The target is a DUF3283 family protein from Vibrio.

Target sequence: MSINLSTLPAKDKNKIELDKQASFLVWKLREAKASPEEITRSADKIQDPDERSMFLESIAKYKRIMGLG

Starting minibinder sequence: MKEKLKKRLKKLLKKFFKLLDEDPDDALEEAENIETVDDIFKFMETLYRAMAKNGADPDSPEAYDIIFDIYDVFFDLLA

Here is the predicted structure of the unmutated complex.
Amino acid sequence: MSINLSTLPAKDKNKIELDKQASFLVWKLREAKASPEEITRSADKIQDPDERSMFLESIAKYKRIMGLG
Amino acid sequence: MKEKLKKRLKKLLKKFFKLLDEDPDDALEEAENIETVDDIFKFMETLYRAMAKNGADPDSPEAYDIIFDIYDVFFDLLA
């Protein structure tokens, strides 16, 4: 396996964490185990506006993948 | 340590696609080409598409647990 992730900046770890949170939250929403209000609360906890915007973009992406819109 | 994490990723992918009764070979090849954060995001999209296509069992969270373990491997591989 030739995965070369050792050069990724530490700030990219935050992006991966946000994508993980978005994907899981949308999956729970599809299964009726979460509410749209949980998305708003999670976004409000993100203080960096660029990270908050990326989180919301990931939410929209995973909604499309999972057939929610 | 990095080789140990790469072996774990391969095991997790084989386990994930076994749960979905699908061949892991395309995902294993895609994983070998991951170089950027965007590649990670596209890779996770591939995994979630496979879950959505095969209708993960709503009473069995095993696929979700494997997805989280895969994210953890990527976190541990990052400097």
């Amino acid at each position: 396996m030739s995965i070369n992730l050792s050069t990724l900046p530490a700030k990219d770890k935050n992006k991966i964490e946000l994508d993980k949170q978005a994907s899981f939250l949308v999956w729970k929403l599809r299964e009726a185990k979460a509410s749209p209000e949980e998305i708003t609360r999670s976004a409000d906890k993100i203080q960096d506006p660029d990270e908050r915007s990326m989180f919301l973009e990931s939410i929209a992406k995973y909604k499309r993948i999972m057939g929610l819109g | 340590m990095k080789e140990k994490l790469k072996k774990r990723l391969k095991k997790l992918l084989k386990k994930f696609f076994k749960l979905l009764d699908e061949d892991p070979d395309d995902a294993l090849e895609e994983a070998e080409n991951i170089e950027t954060v965007d590649d990670i995001f596209k890779f996770m999209e591939t995994l979630y598409r496979a879950m959505a296509k095969n209708g993960a069992d709503p009473d069995s969270p095993e696929a979700y647990d494997i997805i989280f373990d895969i994210y953890d491997v990527f976190f541990d591989l990052l400097a």

All structures and binding changes here are computed predictions, not measurements.

## Design 1: Arg49

Problem: The starting binder is the first reference, and its Arg49, in helix 3, rests on target Ile65. What's the likely effect of p.Arg49Thr?

Solution: No real change is predicted, so the reference stays. The shorter threonine only grazes target Ile65, suggesting that this contact contributes little.

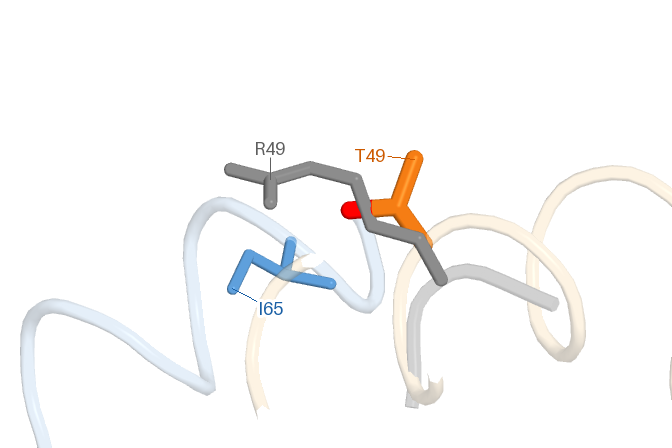
The p.Arg49Thr swap beside target Ile65, with the old side chain gray, the new one orange and target residues blue. Each close-up shows one of several predicted models, with close polar atoms joined by dashes; a bond that most other predictions lack is treated as absent in the text.

## Design 2: Leu9 and Ala56

Problem: Binder Leu9, in helix 1, touches target Met1, while the binder's loop residue Ala56 has no steady partner. Would a variant with p.Leu9Ile and p.Ala56Met lose grip?

Solution: Yes, its predicted grip loosens, and both swaps are dropped. The variant cannot be placed reliably on the target, so contacts offer no explanation.

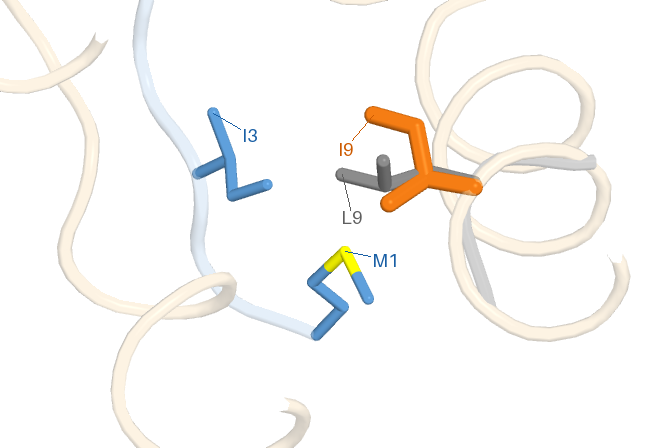
The p.Leu9Ile swap, overlaid on the reference pose, near target Met1 and Ile3.

## Design 3: Leu77

Problem: Binder Leu77, in helix 4, lies against target Leu5. With p.Leu77Phe, would the complex be more or less stable?

Solution: About equally stable in the prediction, so leucine stays. Phenylalanine finds no lasting contact, and the binder also loses packing against target Leu8. A new contact between binder Phe75 and target Lys13 may compensate.

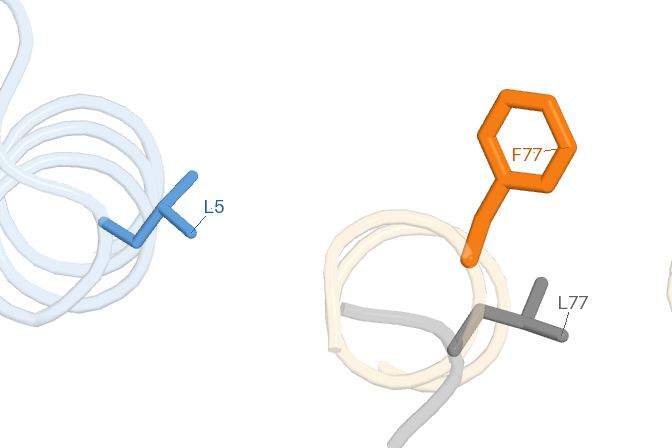
The p.Leu77Phe swap with target Leu5.

## Design 4: Lys2 and Asp72

Problem: Binder Lys2 (helix 1) touches target Ser6, and binder Asp72 (helix 4) forms a salt bridge with target Lys20. What's the likely effect of p.Lys2Arg with p.Asp72Phe?

Solution: Predicted binding holds level, and neither is kept. Arginine skims target residues Ile3 to Ser6, phenylalanine has no steady partner, and binder Ile67 reaches target Phe24. The salt bridge seems either dispensable or compensated here.

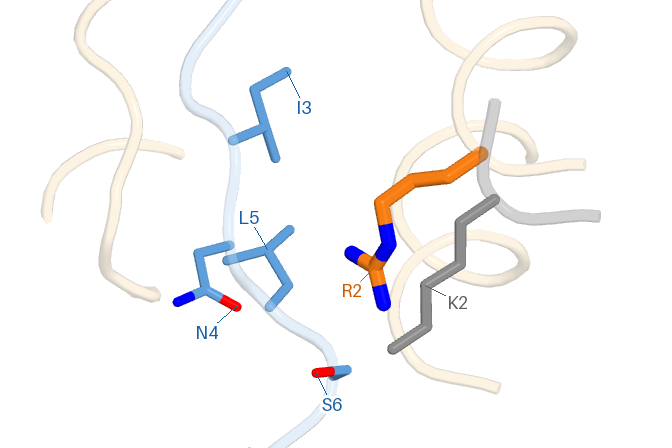
The p.Lys2Arg swap with target Ile3, Asn4, Leu5 and Ser6.

## Design 5: Ala31 and Asp72

Problem: Binder Ala31, in helix 2, grazes target Ile3, and binder Asp72 pairs with target Lys20. Would p.Ala31Val with p.Asp72Val loosen the grip?

Solution: Yes, a looser grip is predicted, and the reference stands. No dependable bound arrangement emerges. Valine's branched side chain generally suits helices poorly, which could matter at either site.

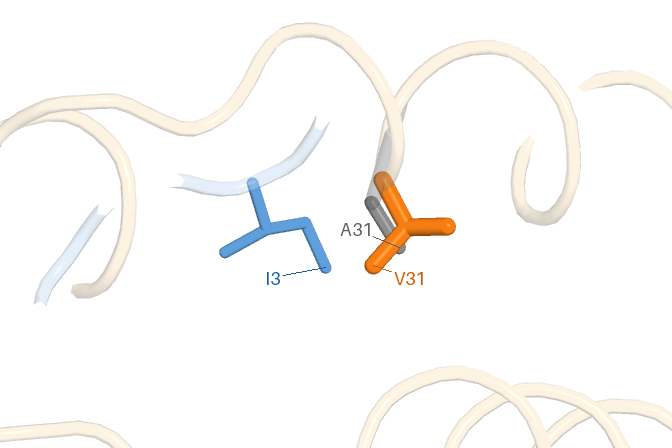
The p.Ala31Val swap with target Ile3.

## Design 6: Leu78

Problem: Binder Leu78, late in helix 4, contacts target Leu8, Lys13 and Ile16, and its backbone hydrogen-bonds to that lysine. Would p.Leu78Ala make the complex more or less stable?

Solution: More stable, by prediction, and this becomes the reference. Alanine keeps only target Leu8, while binder Phe41 gains target Met54 and binder Phe75 trades target Ile16 for Lys13. Other packing is lost too, so the reason is unclear, though less bulk may let the helices settle differently.

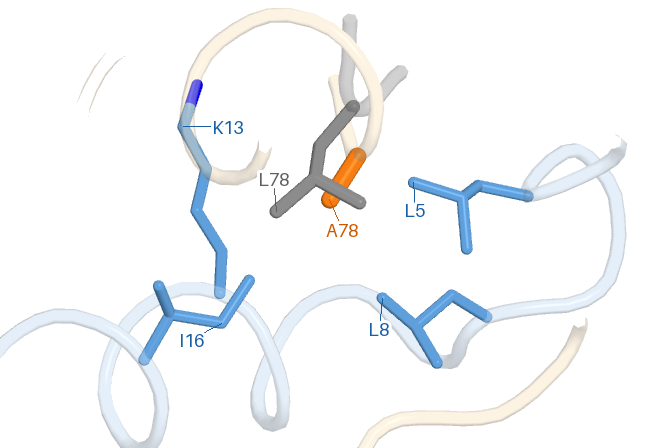
The p.Leu78Ala swap with target Leu5, Leu8, Lys13 and Ile16.

## Design 7: Asp59

Problem: Binder Asp59, at the start of helix 4, makes no consistent target contact. What's the likely effect of p.Asp59Glu?

Solution: No real change is expected, and aspartate stays. The longer glutamate brings its negative charge near target Glu31, apparently at little cost.

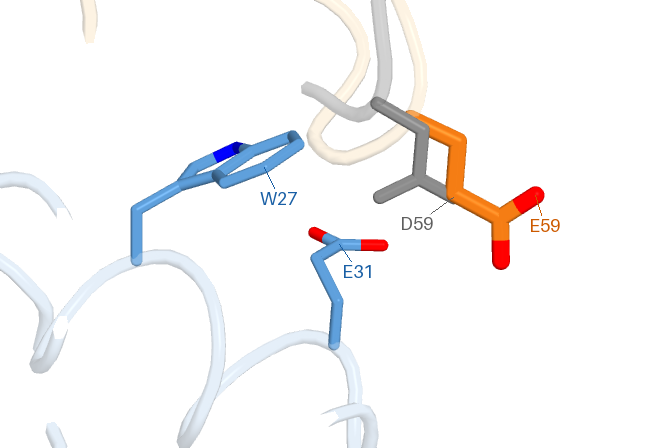
The p.Asp59Glu swap with target Trp27 and Glu31.

## Design 8: Tyr48 and Phe68

Problem: Binder Tyr48 (helix 3) hydrogen-bonds to target Ser23 and also touches target Tyr62 and Met66. Binder Phe68 (helix 4) lies on target Lys20 and Phe24. Would a variant with p.Tyr48Ile and p.Phe68Leu lose grip?

Solution: No, its modelled grip tightens, and both swaps enter the reference. Isoleucine retains target Tyr62, and leucine keeps both of the old ring's partners. Binder Tyr64 gains packing with target Ser23, and binder Phe75 regains target Ile16. Smaller hydrophobic residues may fit more closely, but neither swap can be credited alone.

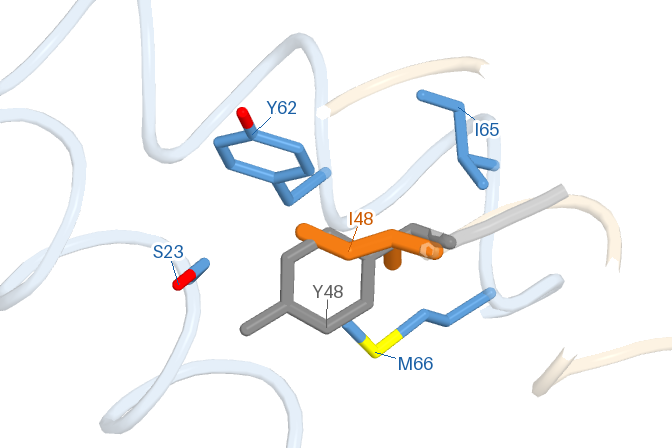
The p.Tyr48Ile swap with target Ser23, Tyr62, Ile65 and Met66.

## Design 9: Lys6

Problem: Binder Lys6, in helix 1, touches target Met1 and Ile3 and hydrogen-bonds to the latter's backbone. With p.Lys6Glu, would the complex be more or less stable?

Solution: Computed stability is about equal, so lysine stays. Glutamate touches target Ser2 and still bonds to the target's Ile3 backbone, while binder Lys2 picks up both residues. A backbone offers donors and acceptors, which may explain why either charge serves.

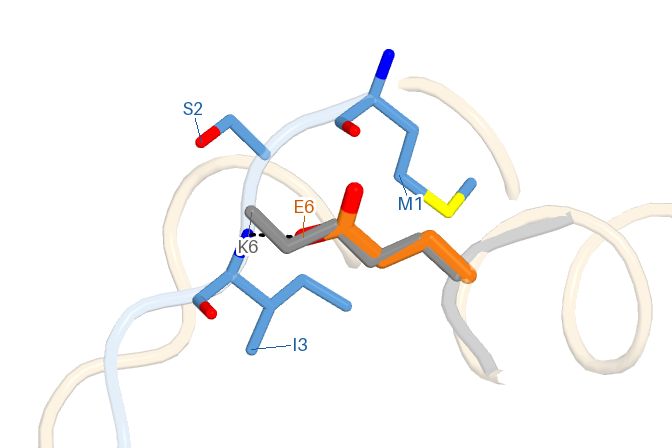
The p.Lys6Glu swap with target Met1, Ser2 and Ile3.

## Design 10: Tyr64

Problem: Binder Tyr64, in helix 4, sits against target Ser23, Phe24 and Trp27, hydrogen-bonding to the serine and to the backbone there. What's the likely effect of p.Tyr64Met?

Solution: A gain in binding is predicted, making this the reference. Methionine keeps the packing without the hydrogen bonds, and binder Tyr71 now reaches target Ser23. A flexible, nonpolar chain probably fits this aromatic patch better than a rigid ring.

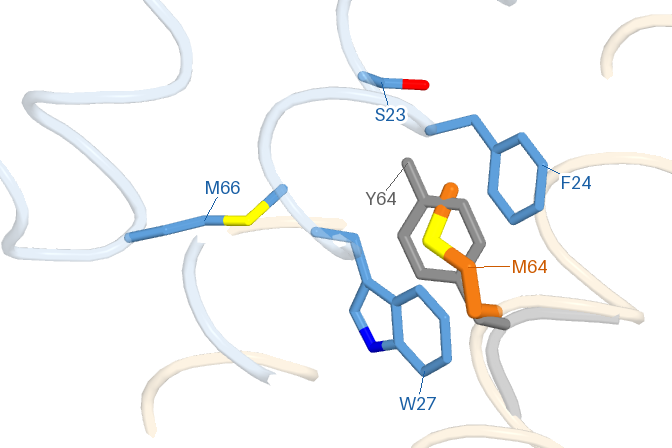
The p.Tyr64Met swap with target Ser23, Phe24, Trp27 and Met66.

## Design 11: Glu32 and Met64

Problem: Binder Glu32, in helix 2, hydrogen-bonds to the backbone of target Met1 and Ser2. Binder Met64 covers target Ser23, Phe24 and Trp27. Would p.Glu32Met with p.Met64Phe loosen the grip?

Solution: Yes, the predicted hold weakens, and both are discarded. Binder Met32 touches target Met1 without the hydrogen bonds. Phenylalanine keeps the same partners, but binder Ser60 loses its bond to target Trp27. Lost polar contacts or the returning ring could be responsible.

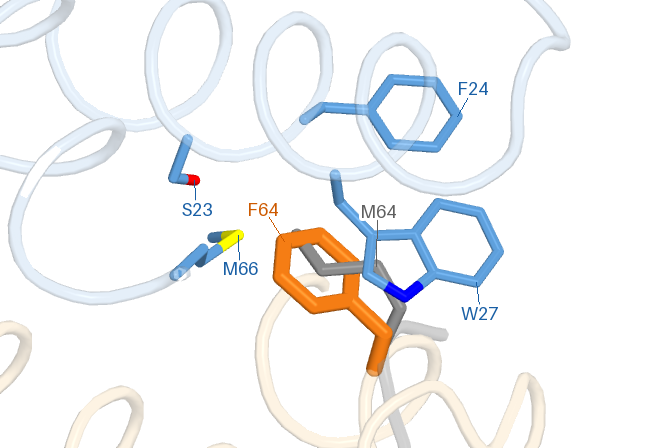
The p.Met64Phe swap with target Ser23, Phe24, Trp27 and Met66.

## Design 12: Ile48 and Asp72

Problem: Binder Ile48 meets target Tyr62 and Met66, and binder Asp72 bridges to target Lys20 near the like-charged target Glu17. Would p.Ile48Ala with p.Asp72Glu make the complex more or less stable?

Solution: Less stable, as modelled, so the reference holds. Alanine touches target Tyr62 and Ile65 but loses Met66, and glutamate fails to keep the salt bridge. Reduced hydrophobic cover, the missing charge pair or both may account for it.

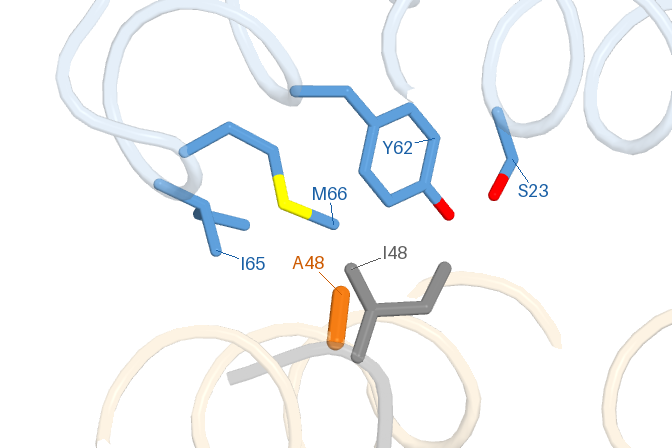
The p.Ile48Ala swap with target Ser23, Tyr62, Ile65 and Met66.

## Design 13: Lys10 and Asn33

Problem: Binder Lys10 (helix 1) leans on target Met1, while binder Asn33 (helix 2) has no regular partner. What's the likely effect of p.Lys10Glu with p.Asn33Gly?

Solution: Predicted binding is much the same, and neither carries forward. Glutamate still touches target Met1, suggesting that charge matters little there. Glycine stays unengaged, and some packing around target Ile3 disappears without evident cost.

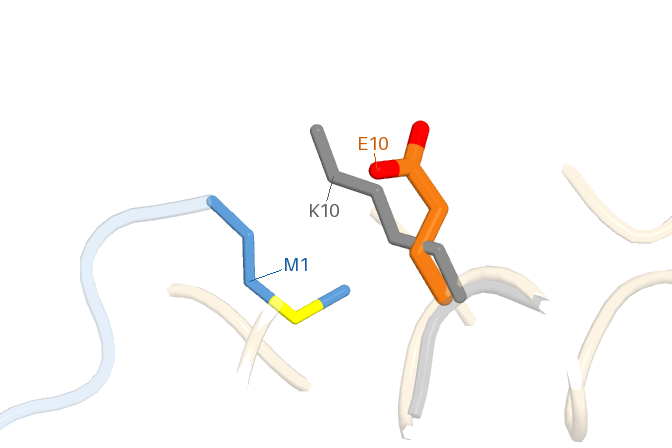
The p.Lys10Glu swap with target Met1.

## Design 14: Ile48 and Phe75

Problem: Binder Ile48 contacts target Tyr62 and Met66, and binder Phe75, in helix 4, contacts target Lys13. Would a variant with p.Ile48Met and p.Phe75Leu lose grip?

Solution: No, its expected grip stays about the same, and the reference is unchanged. Methionine keeps isoleucine's partners and adds target Ser23, while leucine shifts to target Ile16. Contacts lost between binder helix 1 and target Met1 and Ile3 may offset any gain.

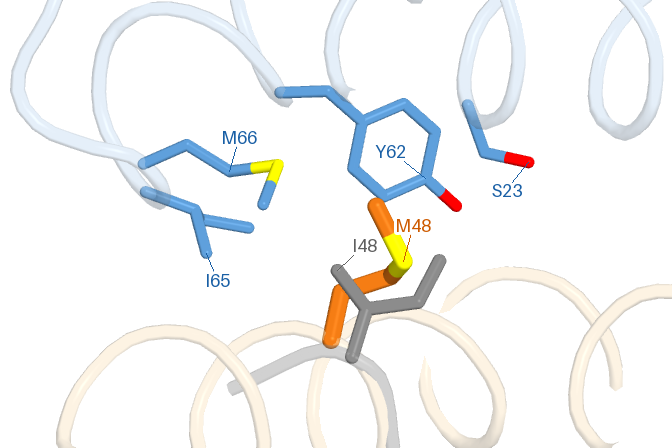
The p.Ile48Met swap with target Ser23, Tyr62, Ile65 and Met66.

## Design 15: Glu32 and Ile40

Problem: Binder Glu32 bonds to the backbone of target Met1 and Ser2, and binder Ile40, in helix 3, touches target Leu5 and Ile16. With p.Glu32Ser and p.Ile40Val, would the complex be more or less stable?

Solution: It is predicted to be more stable, and both swaps join the reference. Serine touches target Met1 and bonds backbone to backbone with target Ser2. Valine keeps target Leu5, while binder Val37 and Phe41 take over target Ile16. Trimming may let neighbors approach, though the swaps' contributions cannot be separated.

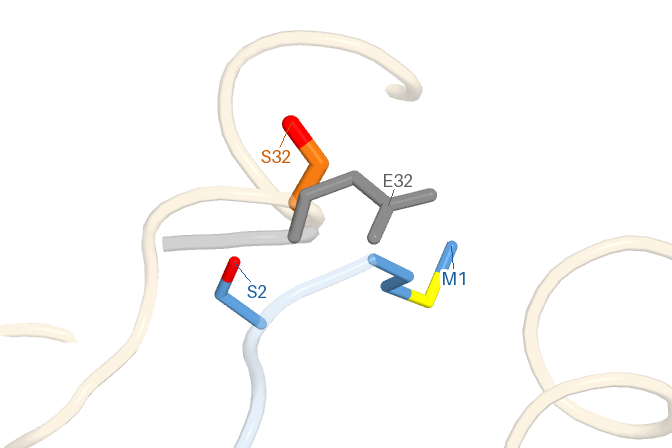
The p.Glu32Ser swap with target Met1 and Ser2.

## Design 16: Ile34 and Phe75

Problem: Ile34, in a binder loop, brushes target Ser2, Ile3 and Asn4, and binder Phe75 rests on target Lys13. What's the likely effect of p.Ile34Ala with p.Phe75Leu?

Solution: A loss in binding is predicted, so neither is adopted. Alanine meets target Ile3 and forms a backbone bond with target Asn4, while leucine touches target Lys13 and Ile16. These contacts do not explain the loss. The leucine was tolerated in another pairing, which casts tentative suspicion on the alanine.

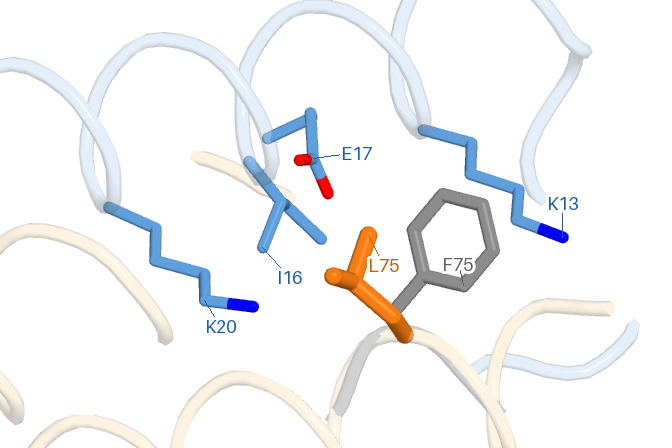
The p.Phe75Leu swap with target Lys13, Ile16, Glu17 and Lys20.

## Design 17: Gly55

Problem: Gly55, in a binder loop, only just reaches target Arg30. Would the p.Gly55Phe variant lose grip?

Solution: Yes, its computed grip loosens, and glycine stays. The ring contacts target Arg30 and Met66, but binder Ala52 loses that methionine. The bulk may displace existing packing, or the loop may need glycine's backbone freedom.

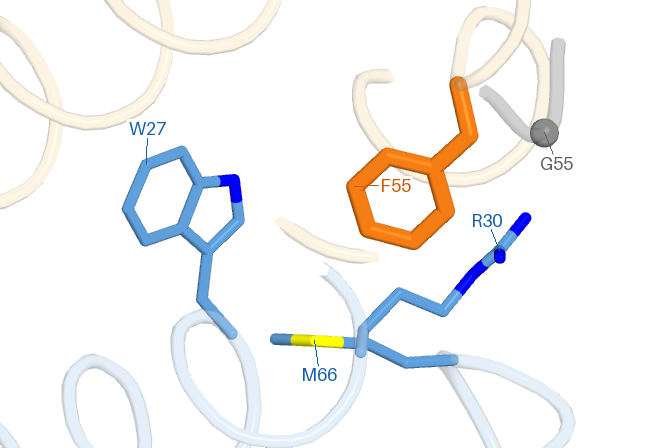
The p.Gly55Phe swap with target Trp27, Arg30 and Met66.

## Design 18: Ser60

Problem: Binder Ser60, early in helix 4, hydrogen-bonds to target Trp27 and Arg30. Would p.Ser60Thr make the complex more or less stable?

Solution: Less stable in the prediction, so serine remains. Threonine loses the bonds and hardly reaches either residue. Its extra methyl group probably keeps the hydroxyl from lining up.

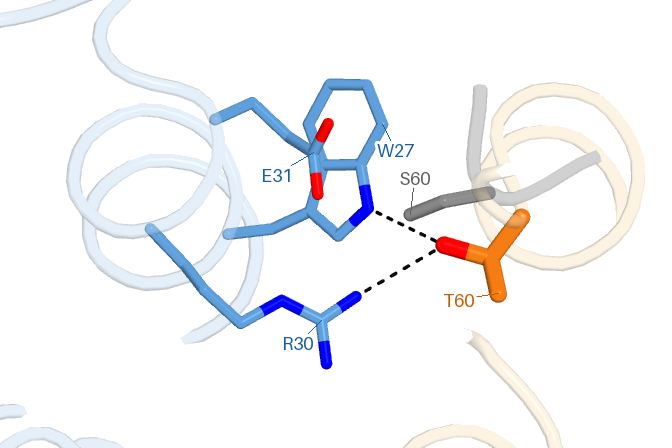
The p.Ser60Thr swap with target Trp27, Arg30 and Glu31.

## What the target wants

Design 15 is the overall best, with predicted binding far better than the start's and a confidently modelled interface. It carries p.Glu32Ser, p.Ile40Val, p.Tyr48Ile, p.Tyr64Met, p.Phe68Leu and p.Leu78Ala.

Final sequence: MKEKLKKRLKKLLKKFFKLLDEDPDDALEEASNIETVDDVFKFMETLIRAMAKNGADPDSPEAMDIILDIYDVFFDLAA

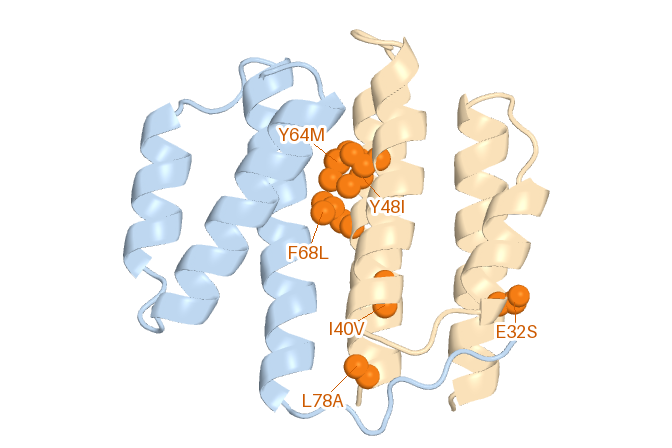
The final complex, with the target pale blue, the binder pale orange and side chains that differ from the start as orange spheres.

The predictions favor modestly sized hydrophobic side chains along binder helices 3 and 4. The clearest evidence, from single swaps, supports methionine at binder position 64, against target Phe24 and Trp27, and alanine at binder position 78. Paired swaps suggest isoleucine or methionine at binder position 48, facing target Tyr62 and Met66, along with binder Leu68, Val40 and, beside the target's N-terminus, Ser32.

Binder Val37 and Phe41 cover target Ile16, binder Tyr71 bonds to target Asp19 and Tyr62, and binder Glu45 pairs with target Lys61, though none of these is tested by a swap. Binder positions 6, 10, 49, 59 and 77 appear tolerant of the swaps tried.

Within the binder, the predictions favor keeping Ser60 for its hydrogen bonds, Gly55 in its loop and, less certainly, Ile34 and Asp72. They favor avoiding aromatic rings at binder positions 55 and 64, threonine at 60 and, on paired evidence only, either tyrosine or alanine at 48.